Student: The target is the NAD-dependent protein deacylase of Campylobacter jejuni: MKNIMILSGAGLSAPSGLKTFRDNDGLWEEYDVMEVCSATGFRKNPKKVLDFYDARRAQLQNVKPNHAHEKIAQLKEKWGKNLFVITQNVDDLLERAGCKDVVHLHGFLPELRCLKCEGIFNIGYEKFTDKQCPKCKSKDLRHNIVMFEEQAPAYATLYSLLHQTSLFISIGTSGAVLPVGQYASMCEKSILNIYEKDVNLERYFDKIYIEDIISAIDKIALDIENFMKDGNV

The starting nanobody, numbered sequentially along its chain, is: EVQLVESGGGVVQPGGSLRLSCAASGFTFEDGTDYWYRQAAGIERELIASISGSGITKYVDSVKGRFTISRDNSENTMYLQMNSLRAEDTGLYYCATAIEEPLDFERVWGQGTLVTVSS

Backbone model:
């Protein structure tokens, strides 16, 4: 009956040294995000968009899981089906740390999706070129990332699991993208980890860590133990 | 709660002007690139203007010289000044912003404000 959800954003992976699009040497400051990350941009110049995501996929090789990824993987091993691990992040660092059954709300960089049969398959860190759908053999492929102007189908899974959640934990997201305060209000207890103070968001949560996730994750792991023992955080 | 709220739409004659506003709450415009889109009936949304965090503006050809995007960080509000309006400018106008994440961008949309250009 007691289930836990960890929902994570960019703050989970920032300590691993992943750089934003604009941090990566200034060349990207000249690209409009809607040219490379939208359905409209993809229609107008599909090669430019696919090349952009190839570059982002390749960047994954340059970083490694941090302590927080490893601790979440350990928690998933311990709590099994009672711990739901959901992320806004498109990186594979949770999986590389050994975390099973990760739900990626906005898609997953190592995957392609077939535009003909909608099959999804993993290409690791490779470029999209010269790939075929393993089911229908079509070469009409795209990145498996939710772009601007597109719907995010994994949100149905998020809402279904939220209804089963007793302890909601938000890690490393500002709340600017998802209404995590509303999610916290749906659950018995809640924990927030954010990097900077946000009084409007904090009021929704029972326990708050204003610090990077590397310093908070072991404390959160103890909070999970206490919650599973006696319902307190 | 992150929100974008557009206002300022209405009915205007060809050649007229409107100023659209987009008020942000739950975040600040100051650090991101912000956008105006429009959507005519039965057509997908079209990006028409953008303003970067440093204030660099870009426009599609169909609105260049007629539309001006601007931002007032003290009021956390973005604007679209629309001059010399034409019938083909009729549509639902949305503001949007991109919030940078490692490897990706997150998106926030407003609900839209209707602009009708008719005689």
């Amino acid at each position: 009956m007691k289930n836990i959800m960890i929902l994570s954003g960019a703050g989970l992976s920032a300590p691993s040294g992943l750089k934003t699009f604009r941090d990566n040497d200034g060349l990207w400051e000249e690209y409009d995000v809607m040219e490379v990350c939208s359905a409209t941009g993809f229609r107008k110049n599909p090669k430019k968009v696919l090349d952009f995501y190839d570059a982002r996929r390749a960047q994954l090789q340059n970083v490694k899981p941090n302590h927080a990824h490893e601790k979440i993987a350990q928690l998933k091993e311990k709590w099994g089906k009672n711990l739901f691990v959901i992320t806004q992040n498109v990186d594979d660092l949770l999986e590389r740390a050994g975390c099973k059954d990760v739900v990626h709300l906005h898609g997953f960089l190592p995957e392609l999706r077939c535009l003909k049969c909608e099959g999804i398959f993993n290409i690791g860190y490779e470029k999209f070129t010269d790939k075929q759908c393993p089911k229908c053999k079509s070469k009409d492929l795209r990145h498996n990332i939710v772009m601007f102007e597109e719907q995010a189908p994994a949100y149905a899974t998020l809402y279904s699991l939220l209804h089963q959640t007793s302890l909601f934990i938000s890690i490393g997201t500002s709340g600017a993208v998802l209404p995590v305060g509303q999610y916290a209000s749906m659950c018995e207890k809640s924990i927030l980890n954010i990097y900077e103070k946000d009084v409007n968001l904090e009021r929704y949560f029972d326990k708050i860590y204003i610090e990077d996730i590397i310093s908070a994750i072991d404390k959160i792991a103890l909070d999970i133990e206490n919650f599973m023992k006696d319902g307190n955080v | 709660e992150v929100q974008l709220v557009e206002s300022g739409g209405g009915v205007v004659q060809p050649g007229g002007s409107l100023r659209l506003s987009c008020a942000a709450s739950g975040f600040t415009f100051e650090d991101g690139t912000d956008y105006w889109y429009r959507q005519a009936a039965g057509i997908e949304r079209e990006l028409i203007a953008s303003i970067s965090g440093s204030g660099i503006t870009k426009y599609v050809d169909s609105v260049k010289g007629r539309f001006t995007i601007s931002r007032d960080n003290s009021e956390n509000t973005m604007y679209l000044q629309m001059n010399s309006l034409r019938a083909e400018d009729t549509g639902l106008y949305y503001c949007a912003t991109a919030i940078e994440e490692p490897l990706d961008f997150e998106r926030v949309w407003g609900q839209g404000t209707l602009v009708t250009v008719s005689s």

Tutor: Every structure and outcome here comes from prediction, not from measurement.

Student: The first trial is E100Y, in the binder's CDR3. What happens?

Tutor: Predicted binding is reduced, so the starting sequence remains the working design. An aromatic ring replaces an acid, but neither version is placed reliably on the target, so contacts cannot explain the result.

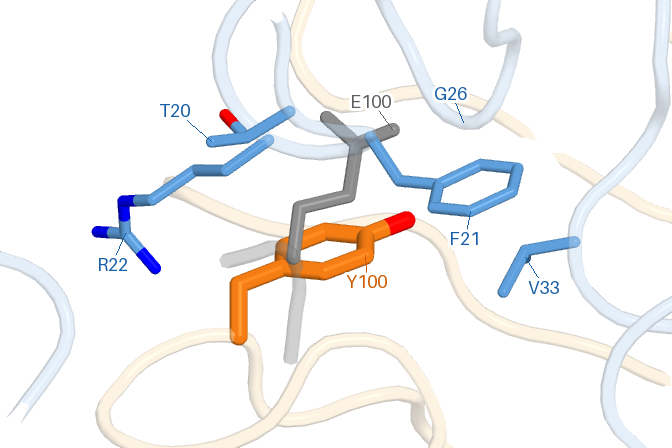
E100Y with target T20, F21 and R22, showing the old side chain in gray, the new one in orange and target residues in blue. Here and below, any dashes link polar atoms that lie close in one sampled model; some don't hold up in repeat predictions, and the text doesn't count them.

Student: What about E100H?

Tutor: This is also less likely to bind, by the model, and is set aside. Histidine offers a smaller, polar ring, but the binder's position stays uncertain.

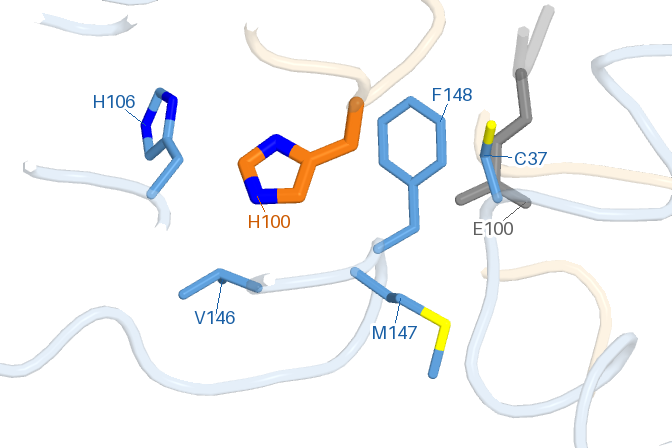
E100H, with the old binder laid onto the new pose and target C37, H106 and F148 drawn.

Student: And E100I?

Tutor: It is expected to reduce affinity, so E100 stays. Again there is no trustworthy pose. All three replacements remove a negative charge, which suggests that the acid matters.

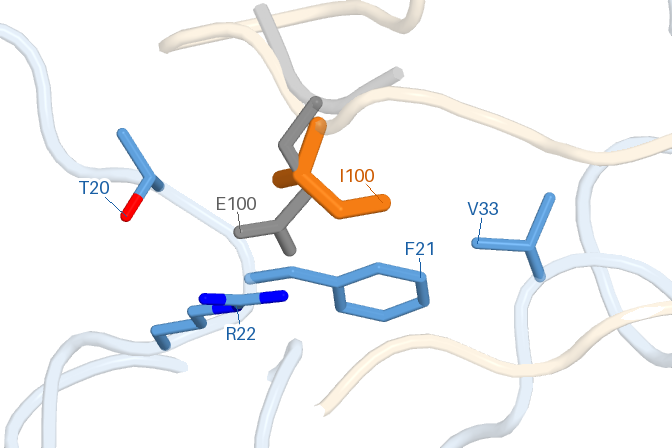
E100I with target T20, F21, R22 and V33.

Student: What does T33D do in CDR1?

Tutor: Predicted binding is improved, and T33D enters the working design. The binder now has a credible pose, in which its D33 forms a salt bridge with target R22. Neutral threonine cannot pair charges this way, which may explain the gain.

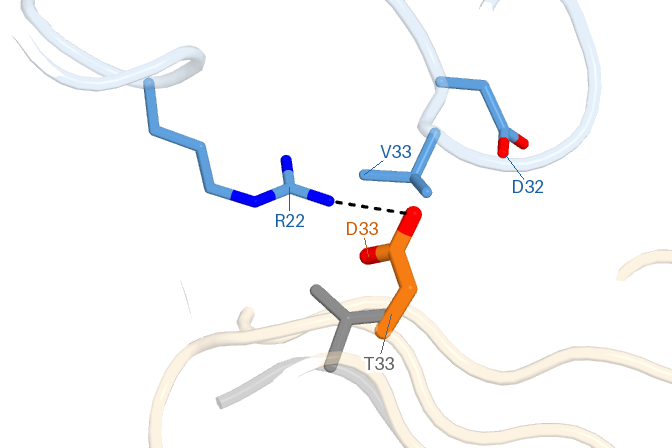
T33D with target R22, D32 and V33.

Student: How does G53R, in CDR2, fare?

Tutor: It is predicted to strengthen binding and is kept. The glycine has no consistent contact, while the arginine sits near target R22, where like charges should repel. Binder P102 also loses its packing against target A10. These contacts do not explain the improvement.

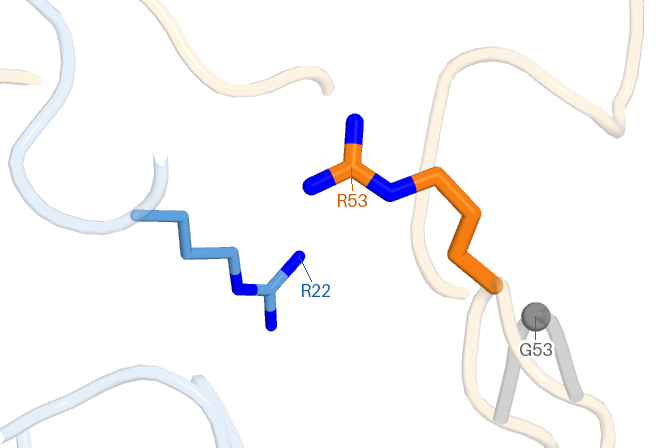
G53R with target R22.

Student: What comes of E106D+R107Q in CDR3?

Tutor: The pair is expected to enhance affinity, and both are carried forward. The shorter acid at binder position 106 still rests against target V177 and adds a hydrogen bond to target H106. At 107, glutamine keeps the packing on target F148 but trades arginine's hydrogen bond to the V146 backbone for bonds to the backbone of M147, E149 and E150.

Elsewhere, binder E1 gains contact with target P179 and Q182, and binder P102 returns to target A10. A better polar fit is plausible, but neither mutation can be credited alone.

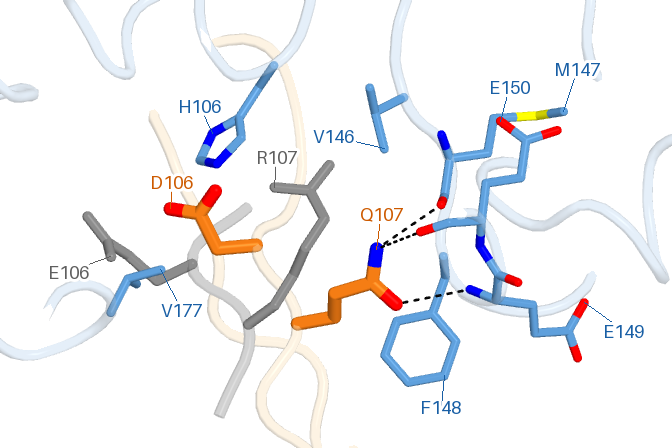
E106D+R107Q with target H106, V146 through E150, and V177.

Student: What happens with E101R in the same loop?

Tutor: Predicted binding is essentially unchanged, so E101 stays. The glutamate only grazes target A10, T20 and V177. Arginine packs against A10 and Q88 and hydrogen-bonds to target H106 and the Q88 backbone. Binder D106 and V108 gain contacts too, but binder E100 loses its hydrogen bond to target T20, and E1 leaves target P179 and Q182. Gains and losses may cancel.

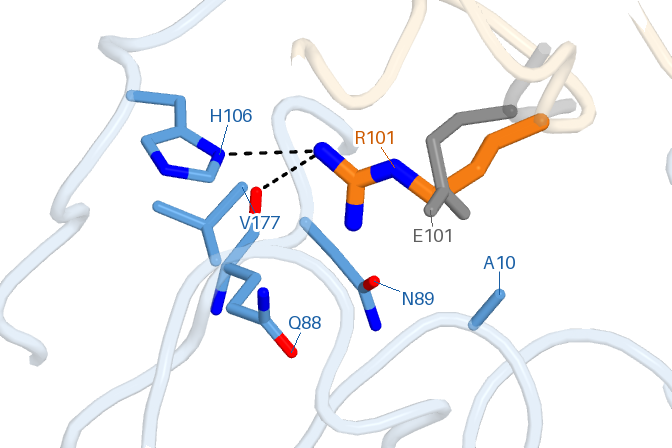
E101R with target A10, Q88 and H106.

Student: And Y35L, in CDR1?

Tutor: Expected affinity is about the same, and the working design keeps Y35. Either side chain lies against target M34 and F148, suggesting that this hydrophobic patch does not require a ring. Among other shifts, binder D33 gains contact with target V33, while binder P102 parts from target A10.

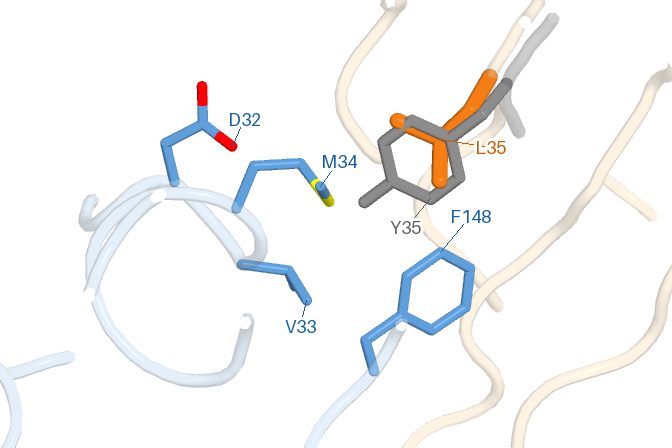
Y35L with target M34 and F148.

Student: Back in CDR3, what does Q107V do?

Tutor: It is predicted to weaken binding greatly, so Q107 stays. Valine still touches target F148, but its side chain cannot make glutamine's hydrogen bonds to the backbone of M147, E149 and E150. Binder Y35 also loses F148, and new contacts, including a salt bridge from binder E1 to target R203, do not compensate. The likely lesson is that this stretch of target backbone needs a polar partner.

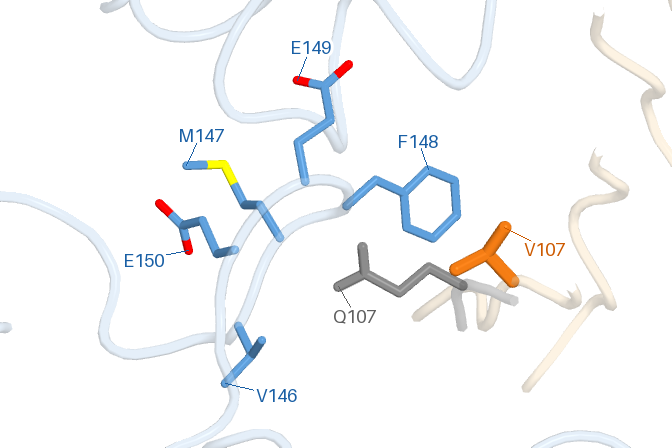
Q107V with target M147, F148, E149 and E150.

Student: What about T97L+P102Y, both in CDR3?

Tutor: Predicted binding stays about level, and neither is adopted. Binder residue 97 only brushes target F148 in either form. P102 packs against target A10 and L18, while tyrosine also reaches A14 and T20 and uses its backbone to hydrogen-bond with R56 and the F21 backbone. However, binder L103 loses target Q59, and E1 loses target P179 and Q182. These losses may offset the gains, though the mutations' separate effects are unknown.

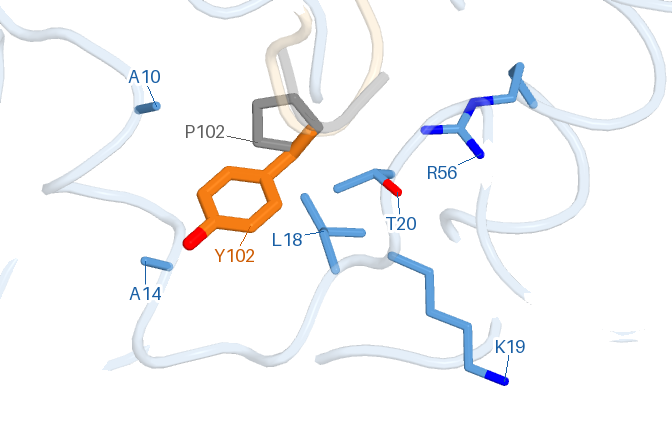
P102Y with target A10, A14, L18, T20 and R56.

Student: How does the neighbouring L103D fare?

Tutor: This design is expected to be a far weaker binder and is dropped. The leucine nestles among target L18, R56, Q59, D91 and L109, whereas with aspartate the binder has no reliable placement. Losing hydrophobic packing and putting a negative charge near target D91 are both plausible causes.

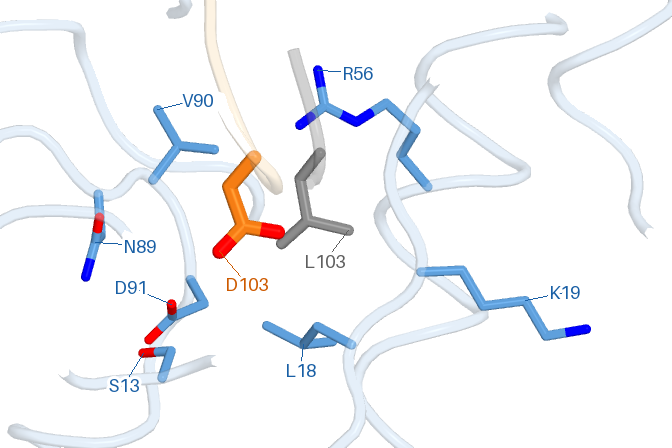
L103D with target L18, R56, V90 and D91.

Student: What does P102W do?

Tutor: Predicted binding is reduced, so the proline stays. Tryptophan keeps contact with target A10 and L18, adds S13, A14 and K19, and hydrogen-bonds to the A10 backbone. Yet binder L103 comes away from target L18, and binder E1 again loses its partners. Tyrosine is tolerated here alongside T97L, so perhaps the still larger indole disturbs the seating of L103.

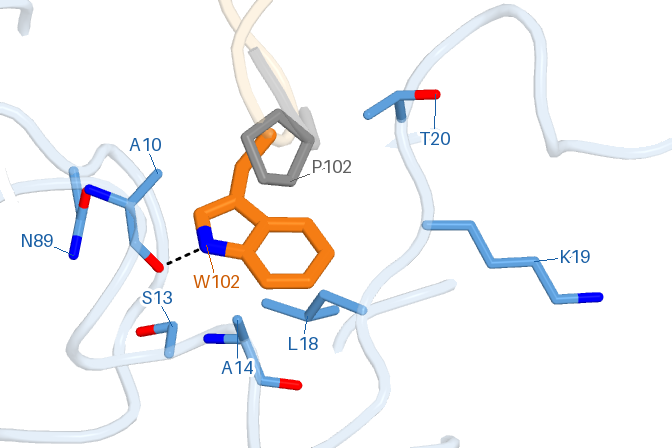
P102W with target A10, S13, A14, L18 and K19.

Student: And D104T, further along CDR3?

Tutor: It is more likely to bind, by the model, and becomes the working design. Aspartate contacts only target V90. Threonine keeps that contact and both packs against and hydrogen-bonds to target Y53. A neutral residue with a methyl and a hydroxyl probably suits this partly hydrophobic spot better. The gain comes even though binder D33 loses its salt bridge to target R22.

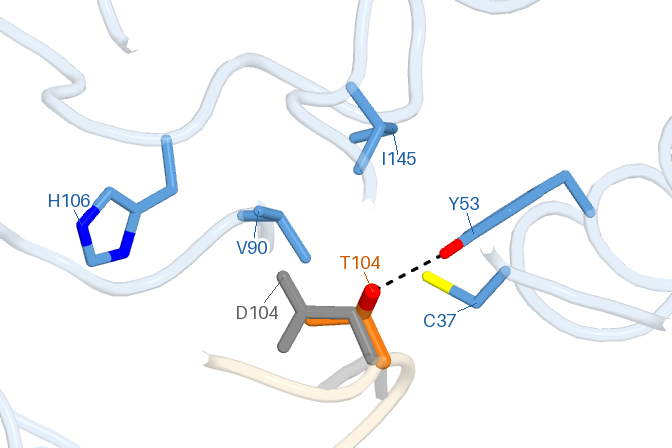
D104T with target Y53 and V90.

Student: What happens next door with F105M?

Tutor: Predicted binding is about unchanged, so F105 is retained. Both residues pack against target F21, V33 and C37, suggesting that a flexible hydrophobic chain can stand in for the ring. Binder D33 regains its salt bridge, while L103 and T104 lose packing against target R56 and Y53, respectively.

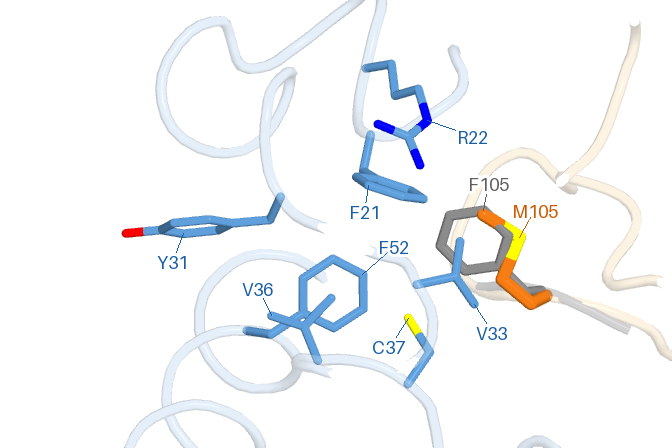
F105M with target F21, V33 and C37.

Student: Which design comes out best overall?

Tutor: The one carrying T33D+G53R+D104T+E106D+R107Q: EVQLVESGGGVVQPGGSLRLSCAASGFTFEDGDDYWYRQAAGIERELIASISRSGITKYVDSVKGRFTISRDNSENTMYLQMNSLRAEDTGLYYCATAIEEPLTFDQVWGQGTLVTVSS

It is expected to be a far stronger binder than the start, though confidence in its modelled interface is moderate.

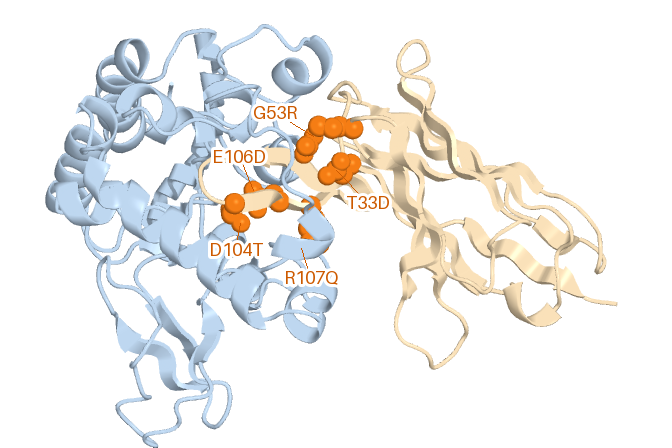
The final complex, with the target in pale blue, the binder in pale orange and side chains that differ from the start as orange spheres.

Student: So what does this target want from a binder?

Tutor: The predictions favor an interface carried mainly by CDR3. Two positions stand out: a hydrophobic L103 among target L18, V90 and L109, and a Q107 that hydrogen-bonds to the backbone around target F148. Between them, the predictions favor a small, neutral hydroxyl side chain at 104 facing target Y53, phenylalanine or methionine at 105, and aspartate at 106 facing target H106, the last supported only together with R107Q. They also favor glutamate at 100, which in the final model forms a salt bridge with target R22.

Outside CDR3, binder Y35, Y37 and W109 gather around target F148, with leucine equally acceptable at 35, and binder K58 pairs with target D32. Binder D33 and R53 are favored too, although the final contacts do not clearly say why.

The predictions argue most strongly against aspartate at 103 and valine at 107, and also against tryptophan at 102 and removing the acid at 100. Larger side chains at 101 and 102 add contacts without improving predicted binding, so more contact alone is a poor guide.